Interviewer: The target is UPF0102 protein DRH79_02240 from a Cloacimonadota bacterium: MNLEHNKRLGQSGEDSAVDFLLSNGYKIITRNYHSAYGEIDIIALKDDTIVFIEVKTRSSNTEAALNSVSVSKQTKLTKTASIFLSQHTSYEQLATRFDVISIIHKSNRQQLNHLKDAF

The starting nanobody, numbered sequentially, is: QVQLQESGGGLVQAGGSLRLSCAASGSISEIIFMDWDRQAPGKQRELVATITSFDYINYADSVKGRFTISRDNAKNTVYLQMNSLKPEDTAVYYCNAEEPERGGSLRTYWGQGTQVTVSS

The predicted pose of the binder on its target:
Amino acid sequence: MNLEHNKRLGQSGEDSAVDFLLSNGYKIITRNYHSAYGEIDIIALKDDTIVFIEVKTRSSNTEAALNSVSVSKQTKLTKTASIFLSQHTSYEQLATRFDVISIIHKSNRQQLNHLKDAF
Amino acid sequence: QVQLQESGGGLVQAGGSLRLSCAASGSISEIIFMDWDRQAPGKQRELVATITSFDYINYADSVKGRFTISRDNAKNTVYLQMNSLKPEDTAVYYCNAEEPERGGSLRTYWGQGTQVTVSS
């Protein structure tokens, strides 16, 4: 089995989310922003709005409730976003939003759903 | 208010290298995005490379592996190292910066541009 073949097939859902965001007019501020409370997968900018993005990747045919983010995870994301803004106080003048990108891999196809303002 | 000054453009043969510099008149540490864009005659301006205040870097597919963006906050300067240049890289290269301003919007600053010409 060719190692290069496996790397190509293993492209991460986060990379796909970034490609989608860029092609839809978003600019990426940073990825994998970490705090004591958790991590935000992607922080982006669109229309003078800072967008905090959680990326969820699935390989199951089951799609029920898979776009949701648990209350515990929402709390961690909100606290991490607050840390980000407190360390960059000029950014606090911009509107903020939390989005979810869900990526479902079925066979050799990929379905991407972008839920804006998810929580 | 930040002013941007590009330098390092010029004429170079295909396969050659150039290093562009973008010197800022003030601190770049609070600027969200520092970008290099380019525009060839009769074409739309396109993003070439971006570097953020978090040192997150993104490149256009057409330049990946050949161009490298970097910055030096102490010198308030952003660089674009361009290697393995091709005639299709011929364009005016613009440095630009985006930062938040009062009122909840972004302000964009542009340099004057520097010409890069790659001959075959």

Designer: All structures and binding effects here come from computation rather than experiment.

Interviewer: Binder Tyr56 rests on target Ile28, Thr30 and Arg31, Pro100 on target Ser90 and Tyr91, and Ser105 grazes target Asp48 and Leu94. Would you expect tyrosine 56 to tryptophan, proline 100 to isoleucine and serine 105 to leucine to help?

Designer: No, they should hinder engagement. No reliable pose emerges, and no single mutation can be blamed.

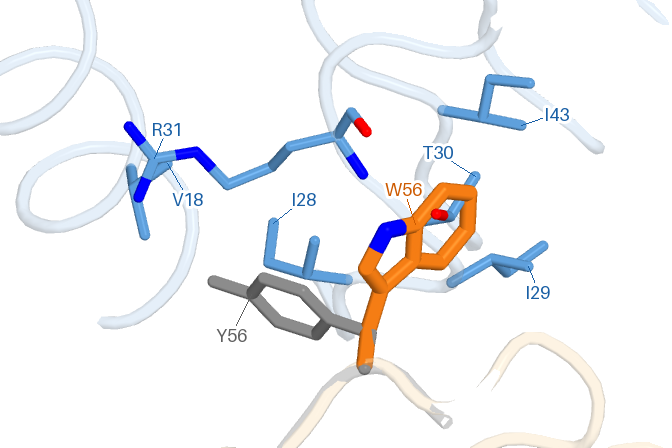
Tyrosine 56 to tryptophan near target Ile28 and Arg31, with old side chains gray, new ones orange and target residues blue. In every panel, a dashed line is a polar contact in that particular model; the text goes by what most predictions agree on, which may be fewer bonds.

Interviewer: Binder Phe54 nestles among target Ile29, Thr30, Tyr33, Phe84 and His88. Does phenylalanine 54 to tyrosine improve, impair or maintain binding?

Designer: It likely impairs it. The placement becomes uncertain; perhaps this largely hydrophobic pocket disfavors a hydroxyl.

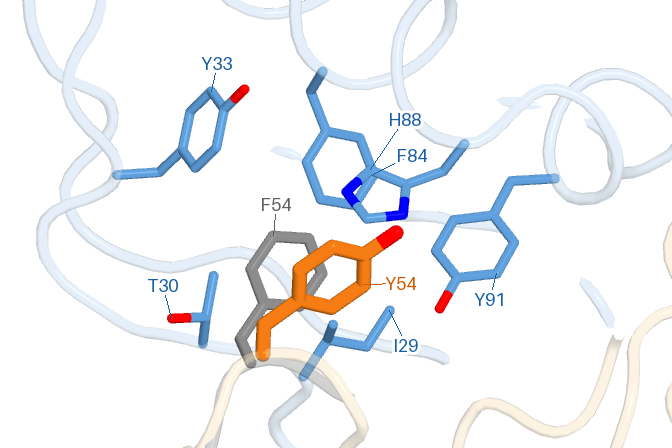
Phenylalanine 54 to tyrosine among target Tyr33, Phe84 and His88.

Interviewer: Binder Glu30 brushes target Tyr91, Glu101 target Gln93, and Ser105 target Asp48 and Leu94. Is binding lost with glutamate 30 to glycine, glutamate 101 to glutamine and serine 105 to threonine?

Designer: No, a large gain is predicted, making this the current lead. Thr105 packs against target Asp48, while the other two remain peripheral. That packing or shedding two negative charges may help, but their effects are inseparable.

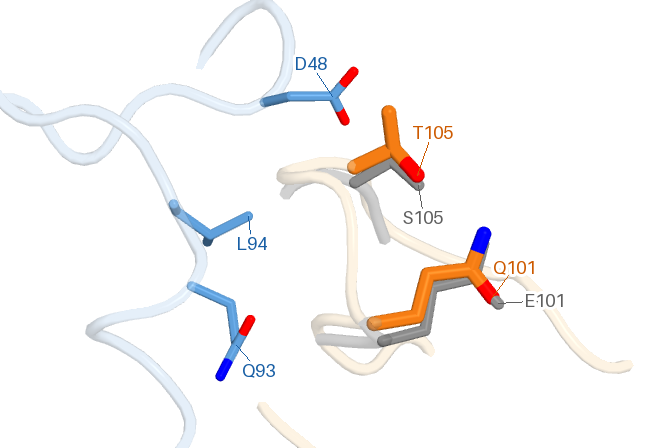
Serine 105 to threonine and glutamate 101 to glutamine near target Asp48 and Gln93.

Interviewer: Binder Thr52 hydrogen-bonds to target Ile29's backbone, and Thr105 meets target Asp48. I only have budget for improvements. Does threonine 52 to tyrosine with threonine 105 to leucine qualify?

Designer: It doesn't; predicted binding goes down. The binder shifts, putting Tyr52 against target Thr78, Lys79 and Ser82 and leaving Leu105 without a lasting contact. The ring may be too bulky for the original site.

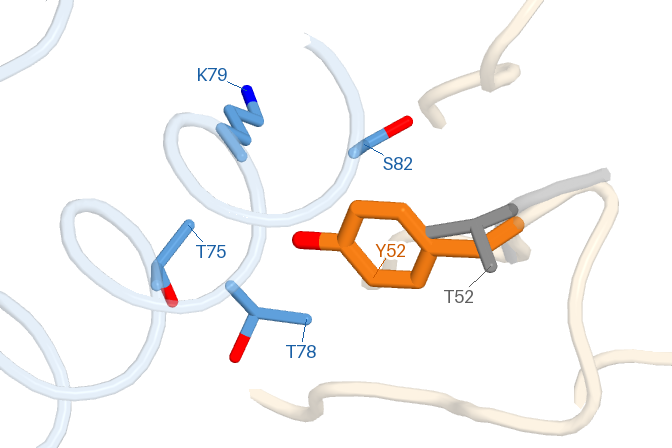
Threonine 52 to tyrosine near target Thr78, Lys79 and Ser82, with the old binder overlaid on the new pose.

Interviewer: Binder Ser53 hydrogen-bonds to target Tyr91, and Tyr56 covers target Ile28, Thr30 and Arg31. What do serine 53 to leucine and tyrosine 56 to phenylalanine do to affinity?

Designer: They reduce it, by prediction. Leu53 loses the hydrogen bond, Phe56 loses target Thr30, and binder Phe54 slips off target Tyr33. Either missing hydroxyl could matter.

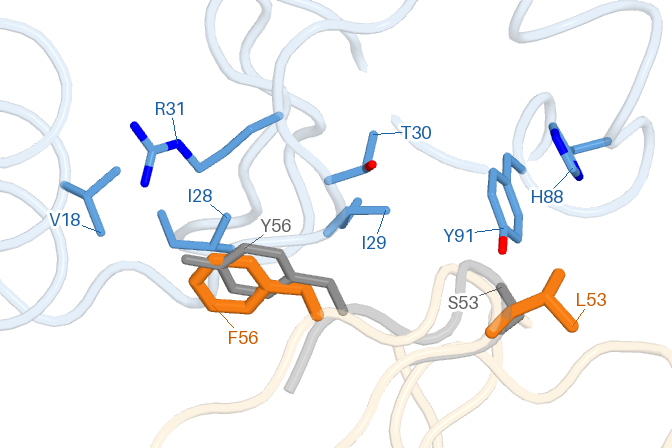
Tyrosine 56 to phenylalanine and serine 53 to leucine near target Arg31 and Tyr91.

Interviewer: Binder Gly104 skims target Asp48, Gln93 and Leu94. Would glycine 104 to isoleucine, plus tyrosine 56 to histidine at the target's Arg31 patch, bind differently from the current lead?

Designer: Yes, far more weakly in the model, with no dependable pose. A smaller ring or a stiffer loop might be responsible.

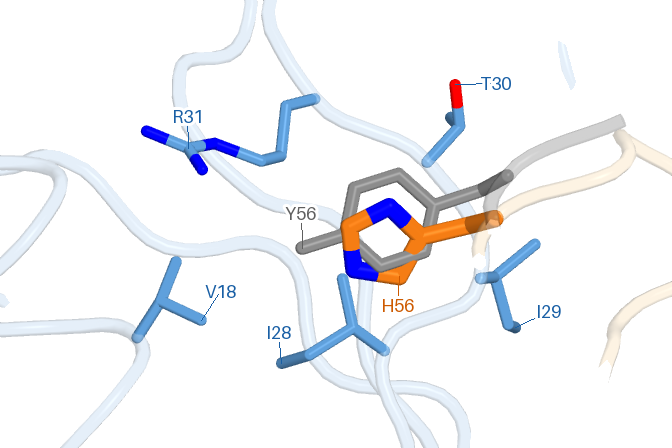
Tyrosine 56 to histidine near target Ile28, Thr30 and Arg31.

Interviewer: Binder Pro100 now touches target Ser90, Tyr91 and Leu94. Should proline 100 to threonine help, with tyrosine 56 to valine at that same Arg31 patch?

Designer: No, they should hinder engagement badly. The docking is unresolved, possibly because a broad aromatic face and a loop restraint disappear together.

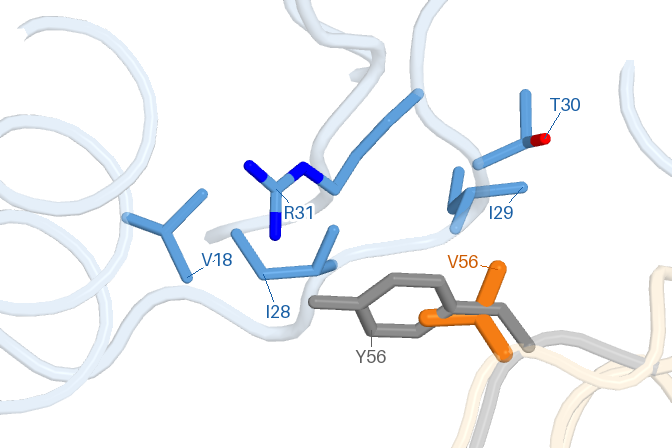
Tyrosine 56 to valine near target Ile28, Thr30 and Arg31.

Interviewer: Binder Thr52 both packs and hydrogen-bonds with target Ile29. What is your estimate for threonine 52 to serine?

Designer: It likely improves binding, and becomes the current lead. Ser52 keeps both interactions. Binder Tyr56 gains a hydrogen bond to target Arg31, Phe33 reaches target Ile28 and Leu106 target Leu94, though Phe54 leaves target Tyr91. Dropping a methyl may let the surfaces settle together.

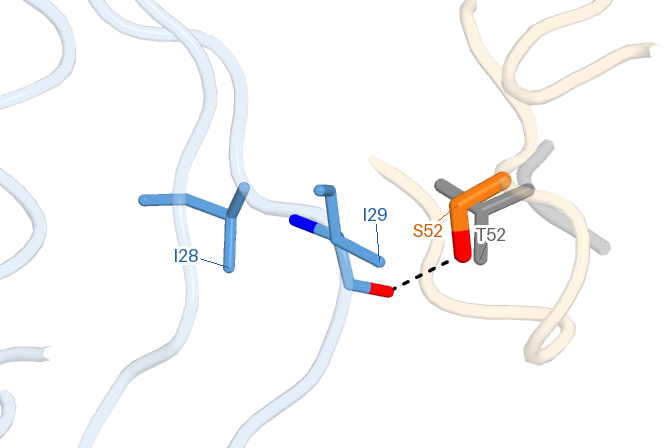
Threonine 52 to serine beside target Ile28 and Ile29.

Interviewer: Binder Phe33 covers target Lys27, Ile28, Ile29 and Leu45, Phe54 fills the target's Phe84 pocket, and Leu106 meets target Leu45 and Leu94. Is binding lost with phenylalanine 33 to isoleucine, phenylalanine 54 to alanine and leucine 106 to arginine?

Designer: Yes, predicted binding declines steeply, and no convincing pose remains. Removing two rings while putting charge against leucines plausibly undermines the hydrophobic interface.

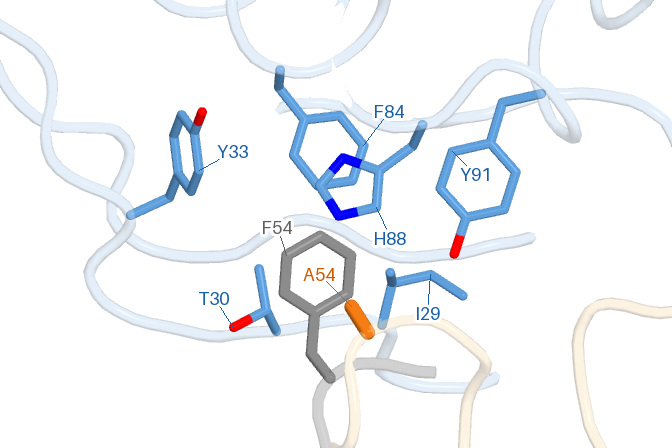
Phenylalanine 54 to alanine among target Ile29, Tyr33 and Phe84.

Interviewer: Binder Ile31 grazes target Tyr91, while Phe33 and Leu106 share target Leu45. Does a variant with isoleucine 31 to leucine, phenylalanine 33 to isoleucine and leucine 106 to isoleucine earn my budget?

Designer: It doesn't; modelled binding drops sharply. Ile106 preserves its contacts and Leu31 has no steady partner, while Ile33 retains only target Lys27. The missing ring is my suspect, though it isn't tested alone.

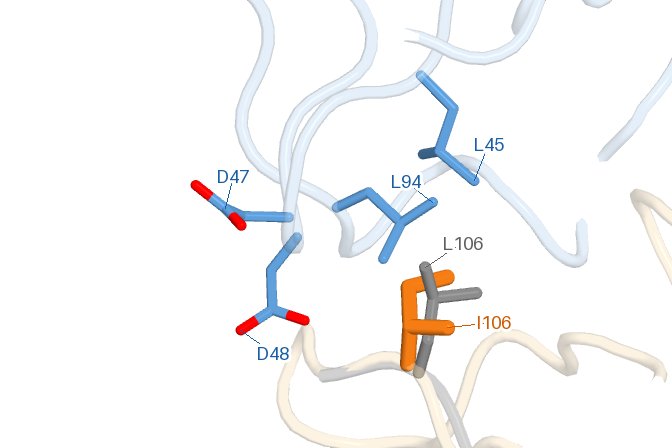
Leucine 106 to isoleucine near target Leu45, Asp48 and Leu94.

Interviewer: Binder Arg102 lightly contacts target Gln93. What does arginine 102 to isoleucine do to affinity, alongside phenylalanine 54 to tyrosine in the target's Phe84 pocket?

Designer: The pair greatly reduces predicted affinity. Tyr54 keeps its packing and adds a hydrogen bond to target His88, Ile102 still grazes target Gln93, and binder Tyr56 loses target Thr30. These contacts hardly explain so large a fall.

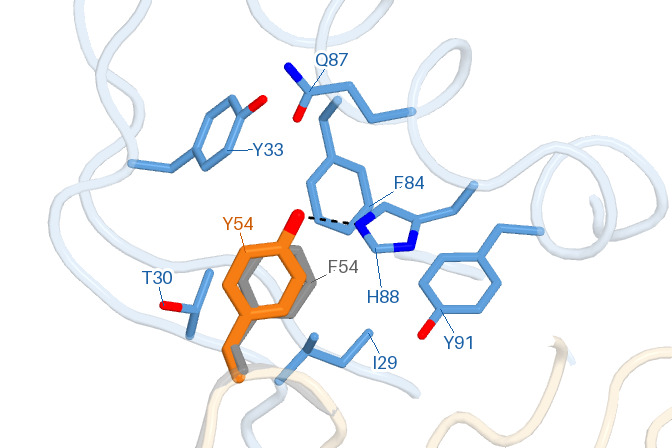
Phenylalanine 54 to tyrosine near target Tyr33, Phe84 and His88.

Interviewer: Binder Ser52 holds target Ile29's backbone. Would serine 52 to valine bind any differently?

Designer: Yes, much more weakly, the model suggests. The binder relocates, with Val52 against target Thr78 and Lys79. Valine resembles the original threonine in shape but lacks its hydroxyl, so that hydrogen bond probably anchors the pose.

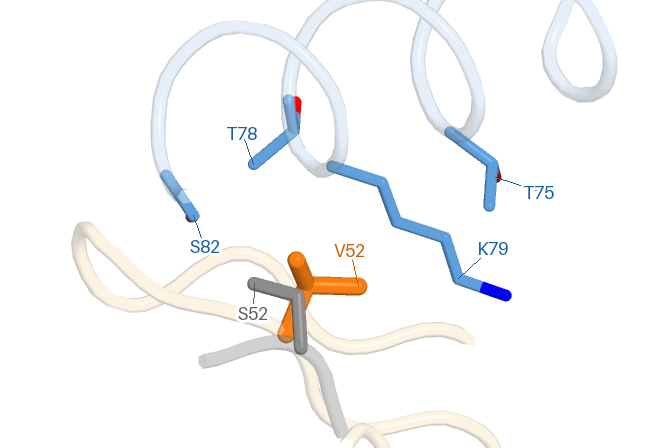
Serine 52 to valine near target Thr78 and Lys79, with the old binder overlaid on the new pose.

Interviewer: Binder Ser53 hydrogen-bonds to target Tyr91; Leu106 touches target Leu45 and Leu94, its backbone bonding to target Asp48. Would you expect serine 53 to aspartate and leucine 106 to valine to help?

Designer: Yes, they should, and this becomes the current lead. Val106 retains those contacts. Asp53 keeps the hydrogen bond and also packs on target Tyr91, which binder Phe54 regains and Pro100 loses; binder Ile32 leaves target Ile29. A carboxylate may suit the tyrosine's hydroxyl, but either mutation could supply the gain.

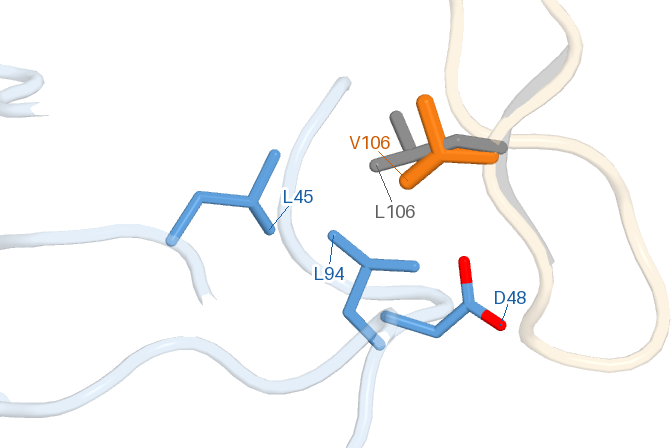
Leucine 106 to valine near target Leu45, Asp48 and Leu94.

Interviewer: Binder Glu98 forms a salt bridge with target Lys27. How would you rate glutamate 98 to arginine?

Designer: It likely impairs binding severely. No trustworthy pose appears, presumably because attraction to the lysine turns into repulsion.

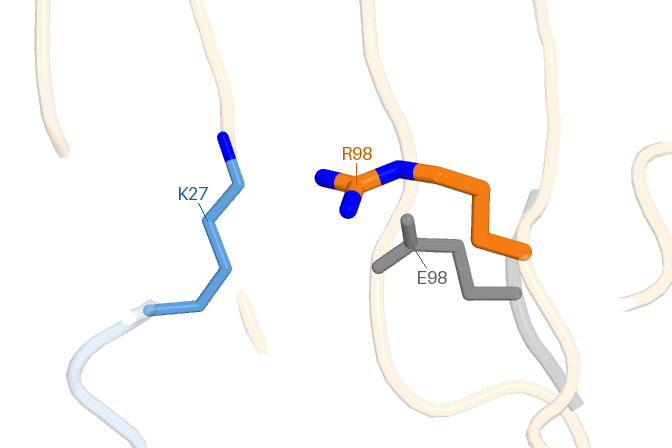
Glutamate 98 to arginine beside target Lys27.

Interviewer: Binder Asp35 also pairs with target Lys27. Is binding lost with aspartate 35 to alanine?

Designer: No, it's predicted to stay about the same. Ala35 makes no stable contact, but binder Glu98 may be enough for the lysine. The current lead keeps Asp35.

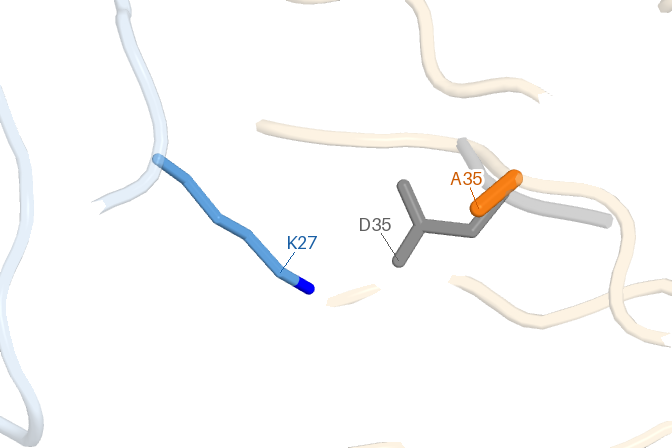
Aspartate 35 to alanine beside target Lys27.

Interviewer: Binder Tyr56 lies over target Ile28 and Thr30 and hydrogen-bonds to target Arg31. Does tyrosine 56 to histidine alone qualify as an improvement?

Designer: It doesn't; computed binding falls heavily. His56 lands elsewhere, against target Ala81 and Phe98, hydrogen-bonding to target Ser82 and Thr96. It probably cannot match tyrosine's reach at the original patch.

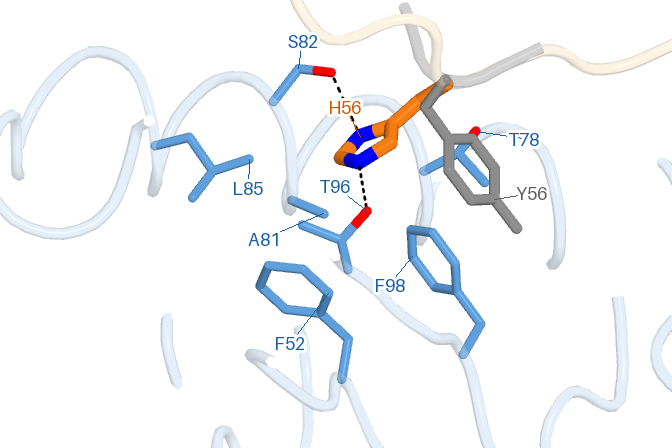
Tyrosine 56 to histidine near target Ser82, Thr96 and Phe98, with the old binder overlaid on the new pose.

Interviewer: Binder Ile32 leans on target Tyr91. What does isoleucine 32 to arginine do to affinity, with tyrosine 56 to tryptophan at the target's Arg31 patch?

Designer: Together they cut expected affinity sharply. In a different pose, Arg32 hydrogen-bonds to target Ser82, and Trp56 lies among target Phe52, Leu85 and Phe98. Those contacts apparently cannot replace the original fit.

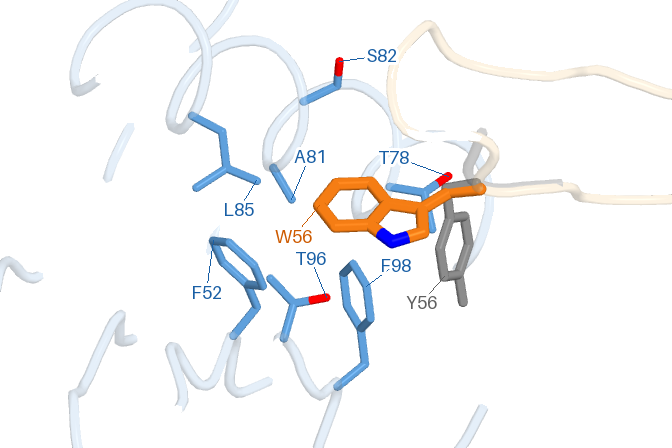
Tyrosine 56 to tryptophan near target Phe52, Leu85 and Phe98, with the old binder overlaid on the new pose.

Interviewer: Which design is best overall?

Designer: The one carrying Gly30, Ser52, Asp53, Gln101, Thr105 and Val106, with a confidently modelled interface and far better predicted binding than the start: QVQLQESGGGLVQAGGSLRLSCAASGSISGIIFMDWDRQAPGKQRELVATISDFDYINYADSVKGRFTISRDNAKNTVYLQMNSLKPEDTAVYYCNAEEPQRGGTVRTYWGQGTQVTVSS

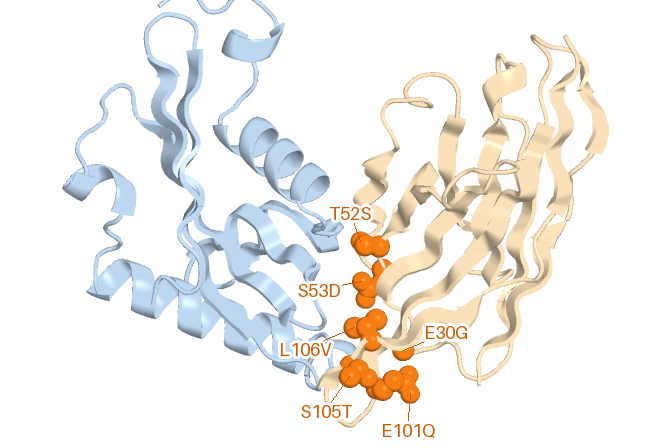
The final complex, with the target pale blue, the binder pale orange and mutated side chains as orange spheres.

Interviewer: What does this target want from a binder?

Designer: The predictions favor phenylalanine at binder position 54 for the target's Phe84 pocket, tyrosine at 56 against target Arg31, and probably phenylalanine at 33 over target Ile29 and Leu45. Position 52 needs a small hydroxyl for target Ile29's backbone, preferably serine. Glutamate at 98 suits target Lys27, while the acid at 35 seems dispensable.

With less certainty, since these changed in combination, they favor a hydrogen-bonding residue at 53 for target Tyr91, proline at 100, and a compact hydrophobe at 106 for target Leu45 and Leu94. They argue against bulky or nonpolar residues at 52, positive charge at 98, and replacing the interface's aromatic residues, even with close relatives.